Designing a binder against the glycine cleavage system H protein

Target, glycine cleavage system H protein from Nitratidesulfovibrio vulgaris: MSIPADLLYTDTHEWVRIEGDEAVIGITQFAQEQLGDLTFVDLPAVGDTLATGQEMGSVESVKAASELYSPLAGTVSAVNDALSGAPELVNQSPYTDGWMVRVKLSATPEGLLSAADYEAVVAREAH
Starting binder, a minibinder of 83 residues: SREKVLFELQQVIEIIQRKMLTASPENRAKLKAVLEKGQGIYANRDKFSTAELAAKLTSVPKDLKAVMQDIRKERNAAAARNQ

In silico complex, binder last:
């Protein structure tokens, strides 16, 4: 199971890459495997304000749907527009081409899981 | 390909139908307008080239996304009031 050591995670299967005063957000390899082939990705708009834990979007597949929750607080600075025409990028490359939202941080993120702690989450849900 | 475009349109139509089941009356009306657009395109698919269908496919998911953003903003505003 791919869980990059240099990312932070949530217990709802979002990953976070901190890049200075911005962060990039997506869903994990485990999450996309549980959902199956995505058909629709609904993301926030550039300029939207997010609070930690706030519903910020959703993903749909032929078999499942799931809400996306913001792991952090800030203002959306970019979204991955490629996902409108190519949602399978999330399945194929969840940590790279499948990124979803970039946020200009308004506060230091807190309560995020290390890769090791996220491995424990995955182990509990995989059983 | 034409098969992929039509499959994606069908999936978007199914998503709209599911969202309408739980939507407020105002949002259901917005979703119904998008649904009718998508269903009309699908019903008349034999009248369109693959390029025309691909262009039309762009607009229906975009319209759905706009309504879903409105729904999410309403839900988040309600949650903030209840905290």
């Amino acid at each position: 199971m791919s869980i990059p050591a240099d990312l932070l995670y949530t217990d709802t299967h979002e990953w976070v890459r901190i890049e200075g005063d911005e962060a990039v957000i997506g869903i994990t390899q485990f999450a996309q495997e549980q959902l199956g082939d995505l058909t629709f990705v609904d993301l926030p708009a550039v300029g939207d304000t997010l609070a930690t834990g706030q519903e910020m979007g959703s993903v749909e597949s032929v078999k499942a749907a799931s809400e996306l929750y913001s792991p952090l607080a800030g203002t959306v600075s970019a979204v991955n527009d490629a996902l409108s025409g190519a949602p399978e990028l999330v399945n194929q490359s969840p940590y790279t081409d499948g990124w979803m939202v970039r946020v200009k941080l308004s506060a230091t993120p807190e309560g995020l899981l290390s890769a090791a702690d996220y491995e424990a989450v995955v182990a509990r849900e995989a059983h | 390909s034409r098969e992929k475009v039509l499959f994606e349109l069908q999936q978007v139509i199914e998503i709209i139908q599911r969202k309408m089941l739980t939507a407020s009356p105002e949002n259901r009306a917005k979703l119904k307008a998008v649904l009718e657009k998508g269903q009309g395109i699908y019903a008349n698919r034999d009248k369109f080239s693959t390029a025309e269908l691909a262009a039309k496919l762009t607009s229906v998911p975009k319209d759905l996304k706009a309504v879903m953003q409105d729904i999410r903003k309403e839900r988040n505003a309600a949650a903030a009031r209840n905290q």

The structures and binding outcomes below are all computer predictions; none has been measured in the laboratory.

1. Problem: Leu64 sits in helix 3 of the binder. What does L64I do, trading one greasy side chain for another of the same size?
Solution: It underperforms the starting design in silico, so Leu64 stays. Leu64 packs against the target's Phe40, while Ile64 has no reliably modelled position. Since size and greasiness barely change, the likeliest inference is that side-chain shape matters here, though the contacts don't prove it.

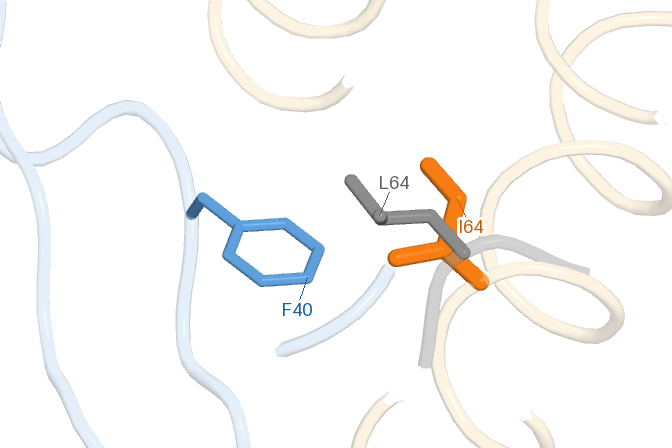
L64I beside the target's Phe40, with the old side chain in gray, the new one in orange and the target in blue. Here and below, any dashes link polar atoms that lie close in one sampled model; some don't hold up in repeat predictions, and the text doesn't count them.

2. Problem: Ile15 lies in helix 1. Can the binder accept I15D, which puts a charged acid in place of a greasy residue?
Solution: The swap is predicted to be badly damaging, and the starting design remains the running best. Ile15 packs on Phe40 and Glu60 of the target; the model finds no dependable placement for Asp15. A negative charge probably suits neither neighbor, one being aromatic and the other already acidic.

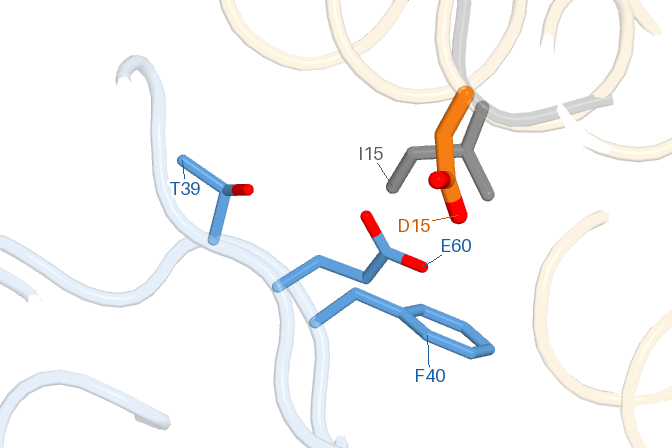
I15D laid onto the earlier design's pose, with the target's Thr39, Phe40 and Glu60.

3. Problem: Gln69 is in helix 3. What follows from Q69E, which keeps the size but adds a negative charge?
Solution: A predicted loss follows, and Gln69 is kept. Its side chain hydrogen-bonds to the backbone of the target's Leu43, a contact that can't be confirmed for Glu69. The added charge is a plausible cause, because the target has acids nearby, including Asp42.

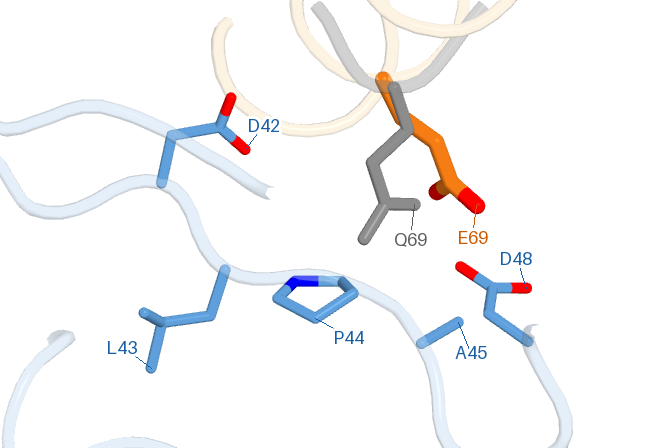
Q69E with the target's Asp42, Leu43, Pro44, Ala45 and Asp48.

4. Problem: Arg72, also in helix 3, is long and positively charged. Does R72Q, polar but neutral, do the same job?
Solution: No; the modelled interaction gets much weaker, and Arg72 stays. Arg72 forms a salt bridge with the target's Asp42, hydrogen-bonds to the backbone of Leu43 and Met56, and packs on Glu55, Met56 and Gly57. Gln72 can't be placed with confidence. Without a positive charge it cannot form the salt bridge, which probably accounts for part of the loss.

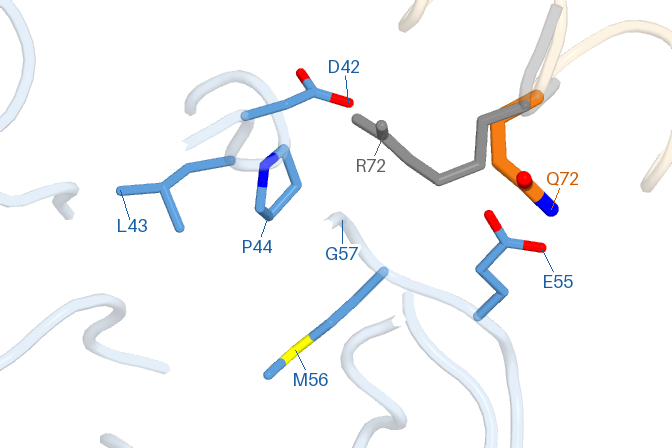
R72Q laid onto the earlier design's pose, with the target's Asp42, Leu43, Pro44, Glu55, Met56 and Gly57.

5. Problem: What happens when R18K in helix 1 is joined to Q69M in helix 3?
Solution: The pair underperforms in silico, and neither swap is carried forward. In the running best, Arg18 makes a salt bridge with the target's Glu60, and Gln69 holds the backbone of Leu43. Neither new residue has a trustworthy modelled position. Lys18 keeps the positive charge while Met69 gives up hydrogen bonding, so Q69M is the more natural suspect, but this step can't separate them.

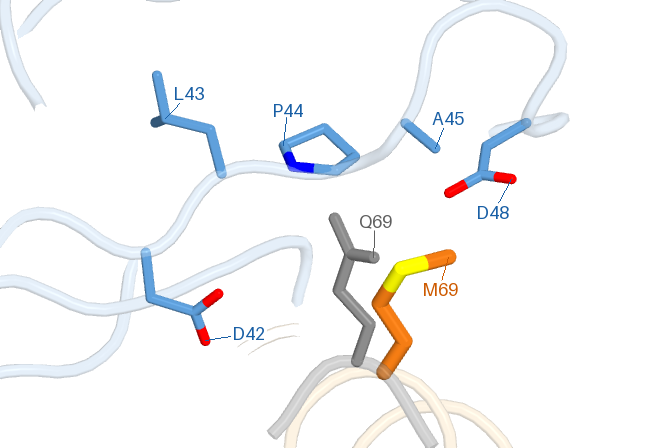
Q69M, from the R18K/Q69M step, with the target's Asp42, Leu43, Pro44, Ala45 and Asp48.

6. Problem: Two helix 3 positions change together in Q69L/N76Q. Does the binder gain from a greasy residue at one and a longer amide at the other?
Solution: The prediction is a loss, so Gln69 and Asn76 both remain. Gln69 bonds to the backbone of the target's Leu43; Asn76 packs on Gln54 and bonds to the backbone of Glu55. No clear placement emerges for either replacement. Leu69 cannot hydrogen-bond through its side chain, a possible reason, but the two effects are not isolated.

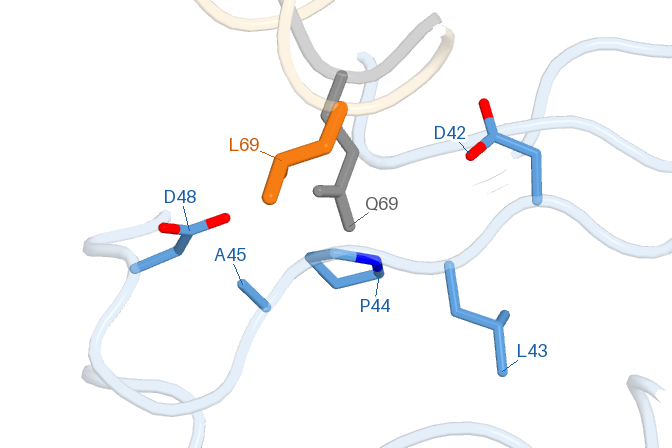
Q69L, from the Q69L/N76Q step, with the target's Asp42, Leu43, Pro44, Ala45 and Asp48.

7. Problem: Is there room for a large aromatic ring at position 76, as N76Y would require?
Solution: The swap is predicted to be damaging, and Asn76 is retained. The small amide touches the target's Gln54 and hydrogen-bonds to the backbone of Glu55, whereas Tyr76 gets no confident placement. Its bulk may be hard to fit where a compact polar group sat.

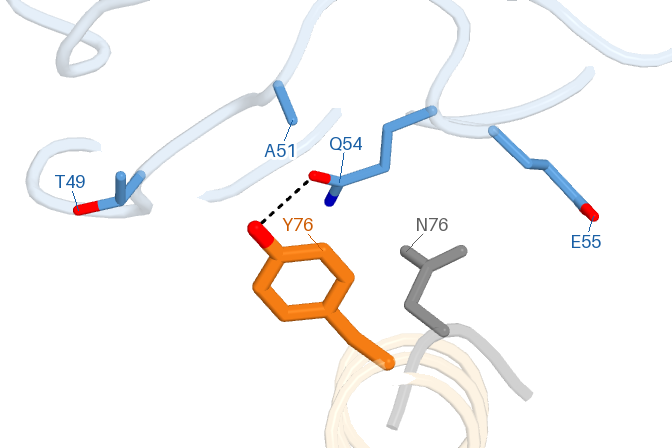
N76Y with the target's Thr49, Ala51, Gln54 and Glu55.

8. Problem: In helix 1, E8N removes a negative charge and Q11H brings in a ring. How does E8N/Q11H fare as a pair?
Solution: It outperforms the starting design by a wide margin in silico and becomes the running best, with both swaps carried forward. Gln11 only packed on the target's Thr39; His11 hydrogen-bonds to Thr39 and also packs on Ser61 and Val62. Position 8 goes from no steady contact to a light touch on Thr39. Elsewhere, the binder's Pro61 now meets the target's Phe40 and Ser84, and Lys65 pairs with Asp81, while Asn76 loses its bond to the backbone of Glu55. His11 gains the most direct contacts, but the credit can't be divided.

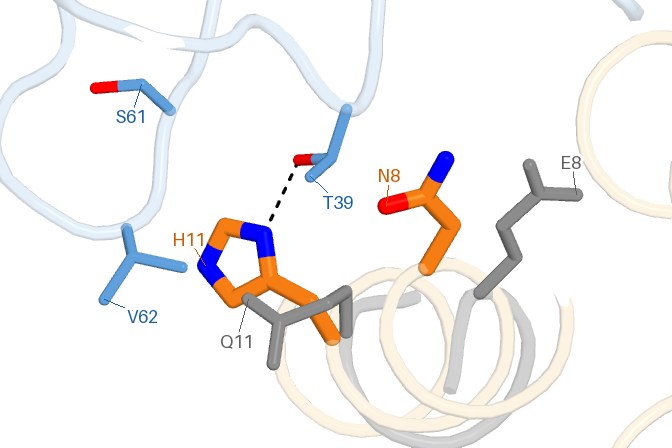
Q11H and E8N with the target's Thr39, Ser61 and Val62.

9. Problem: What if the charge at position 18 is reversed, as in R18E?
Solution: The swap is tolerated, with no real predicted change, so the running best keeps Arg18. The salt bridge to the target's Glu60 disappears and Glu18 sits near that same acid. The clash of like charges costs little, perhaps because the binder's neighboring Lys19 also pairs with Glu60.

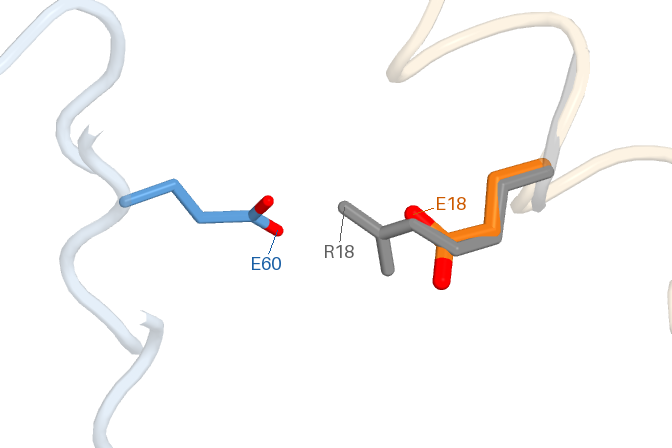
R18E with the target's Glu60.

10. Problem: Can N8F in helix 1 be combined with R72K in helix 3, which preserves the positive charge?
Solution: The combination brings a large predicted loss, and both residues revert. Asn8 merely grazes the target's Thr39, but Arg72 bonds with Asp42 and with the backbone of Leu43 and Met56. Both new side chains lack a settled pose. Lysine has fewer hydrogen-bonding groups than arginine, so charge alone may not be enough at 72, though Phe8 could share the blame.

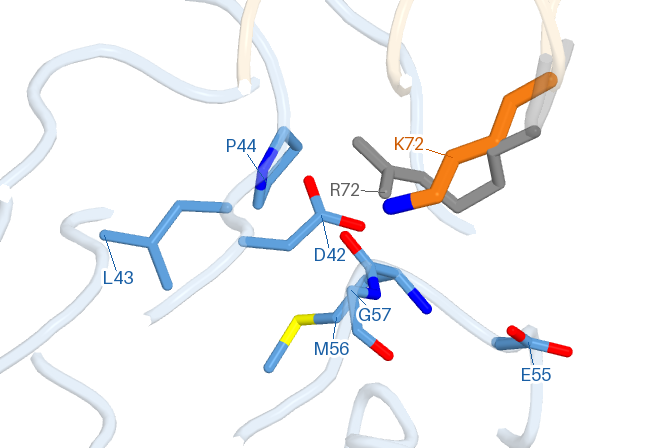
R72K, from the N8F/R72K step, laid onto the earlier design's pose with the target's Asp42, Leu43, Pro44, Glu55, Met56 and Gly57.

11. Problem: Phe7 is near the start of helix 1. Does it matter if F7Y adds a single hydroxyl to the ring?
Solution: It does in the model: the swap underperforms the running best, which keeps Phe7. Phe7 packs on the target's Val62, and Tyr7 holds no steady contact. The polar hydroxyl is probably less at home beside a greasy valine.

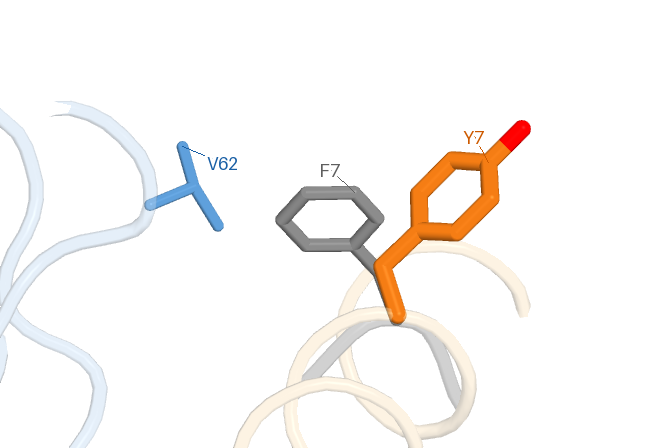
F7Y with the target's Val62.

12. Problem: F7L removes a ring from helix 1 while Q69H adds one to helix 3. Where does F7L/Q69H lead?
Solution: To a far weaker modelled interaction, so neither is kept. Leu7 loses the packing on the target's Val62. His69 trades hydrogen bonds to the backbone of Leu43 and Pro44 for one to Asp48, while still packing on Pro44 and Ala45. Contacts from the binder's Pro61 to Ser84 and from Lys65 to Asp81 vanish as well. With losses at both sites, the new Asp48 bond apparently doesn't compensate, and neither swap can be blamed alone.

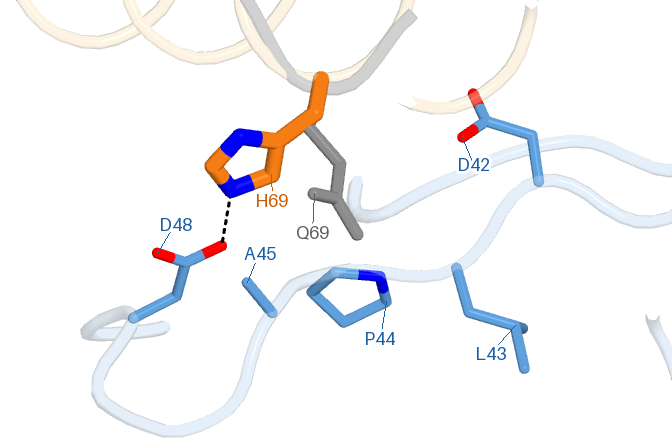
Q69H, from the F7L/Q69H step, with the target's Asp42, Leu43, Pro44, Ala45 and Asp48.

13. Problem: How does the binder respond to R18Y in helix 1 together with T58N at the start of helix 3?
Solution: The pair is predicted to be severely damaging, leaving Arg18 and Thr58 in place. Arg18 pairs with the target's Glu60, and Thr58 packs on Gly85; neither substitute can be positioned reliably. R18E was tolerated, which makes T58N the stronger suspect, but a tyrosine is not a glutamate and the step leaves the question open.

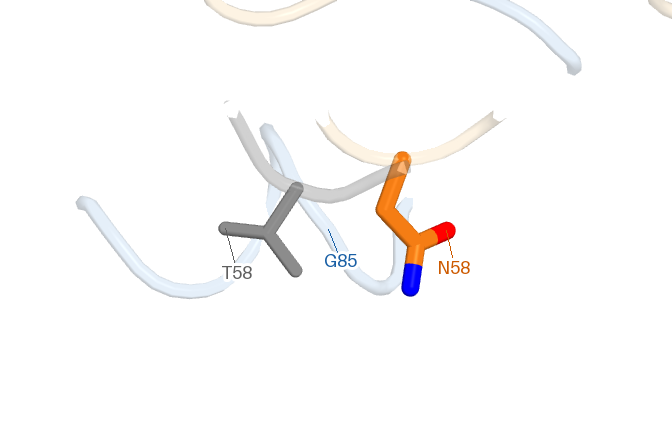
T58N, from the R18Y/T58N step, with the target's Gly85.

14. Problem: N76Q lengthens an amide side chain by one carbon. What does it do on its own in the running best?
Solution: It is predicted to be advantageous, and Gln76 joins the running best. Asn76 had only faint contact with the target's Gln54 and Glu55. Gln76 hydrogen-bonds to Gln54, packs on it, and bonds to the backbone of Glu55. The extra reach is the likely reason. This also casts more suspicion on Q69L in the earlier paired step, although the background differs.

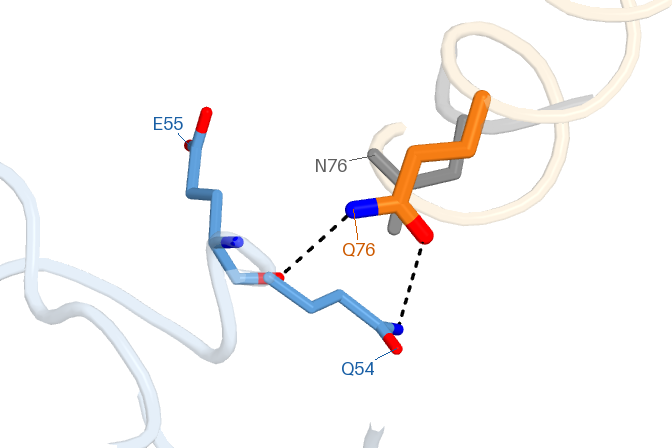
N76Q with the target's Gln54 and Glu55.

15. Problem: What remains if Q69G strips position 69 of its side chain?
Solution: A weaker modelled interaction remains, and Gln69 stays. The bonds to the backbone of the target's Leu43 and Pro44 go, as does the packing on Pro44 and Ala45, leaving a slight touch on Asp42. The binder's Gln76 also loses its bond to Gln54. Glycine simply has no side chain with which to make these contacts.

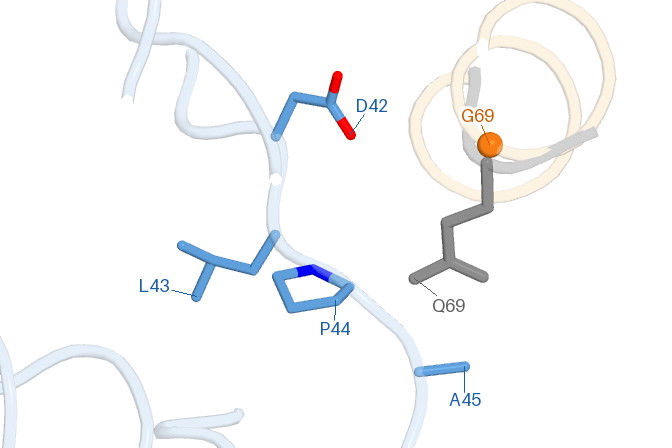
Q69G with the target's Asp42, Leu43, Pro44 and Ala45.

16. Problem: Pro61 is a compact residue in helix 3. What does the long, charged side chain of P61R change?
Solution: It gives a predicted gain, and Arg61 is carried forward. Pro61 packed on the target's Phe40 and Ser84. Arg61 still packs on Phe40, adds Pro87, and hydrogen-bonds to the backbone of Thr39 and Ser84. The binder's Thr58 picks up Ser84, while Lys65 gives up Leu43. Arginine's length and hydrogen-bonding capacity plausibly explain the improvement.

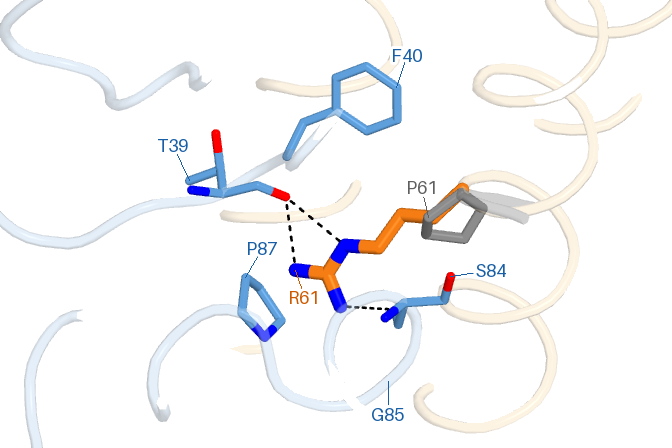
P61R with the target's Thr39, Phe40, Ser84, Gly85 and Pro87.

17. Problem: Does N8T, a small polar residue for another, improve helix 1?
Solution: It makes no meaningful predicted difference, so Asn8 remains. Thr8 packs on the target's Thr39, which Asn8 only brushed, but the binder's Gln69 loses its packing on Pro44. The small gain and small loss may offset each other.

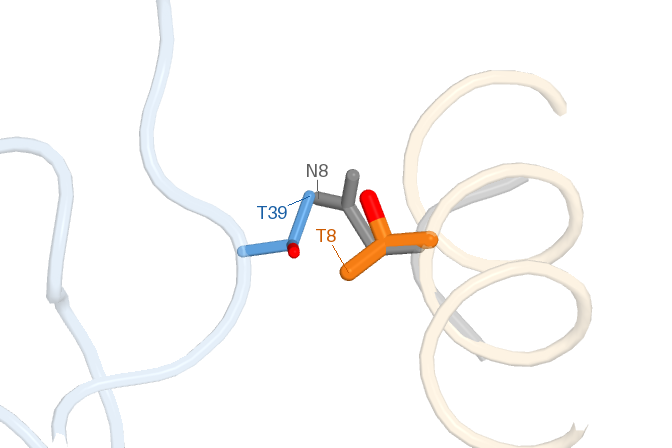
N8T with the target's Thr39.

18. Problem: What does R18Y do without T58N beside it?
Solution: It performs level with the running best in silico, and Arg18 is kept. Tyr18 has no steady contact, so the salt bridge to the target's Glu60 is lost at little predicted cost. As with R18E, Lys19 may cover for it. The result points toward T58N as the harmful half of the earlier pair, though the background has since changed.

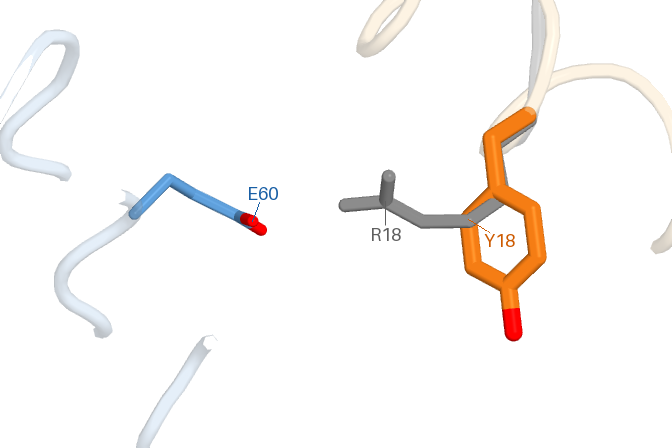
R18Y with the target's Glu60.

The overall best is therefore the running best after P61R, carrying E8N/Q11H/N76Q/P61R, with a large predicted gain over the starting design.

Final binder: SREKVLFNLQHVIEIIQRKMLTASPENRAKLKAVLEKGQGIYANRDKFSTAELAAKLTSVRKDLKAVMQDIRKERQAAAARNQ

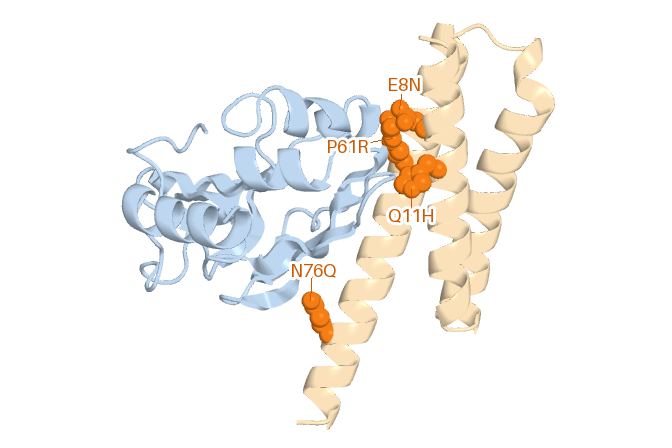
The whole final complex, with the target in pale blue, the binder in pale orange and the side chains that differ from the start as orange spheres.

What does this target want from a binder? The predictions favor greasy side chains around its Phe40, with Ile15 and Leu64 of the binder both worth keeping: an acid at 15 and even an isoleucine at 64 do worse. Phe7 suits Val62, and adding a hydroxyl there is unfavorable.

Position 72 favors arginine, facing Asp42 and nearby backbone; glutamine fails clearly, and lysine fails in company with N8F. Position 69 favors glutamine, since glutamate and glycine each do worse alone, while methionine, leucine and histidine appear only in losing pairs. Position 76 favors a glutamine long enough to reach Gln54 and Glu55, not a bulky tyrosine. Arginine at 61 is favored for reaching the backbone of Thr39 and Ser84. Histidine at 11 looks promising beside Thr39, but its gain is shared with E8N. Thr58 is best left alone, with some doubt because T58N was never tried by itself.

Positions 8 and 18 are more forgiving: threonine at 8, and glutamate or tyrosine at 18, change little. Above all, the predictions advise against placing acids near Phe40 or Leu43, and against giving up the hydrogen bonds of Gln69 and Arg72.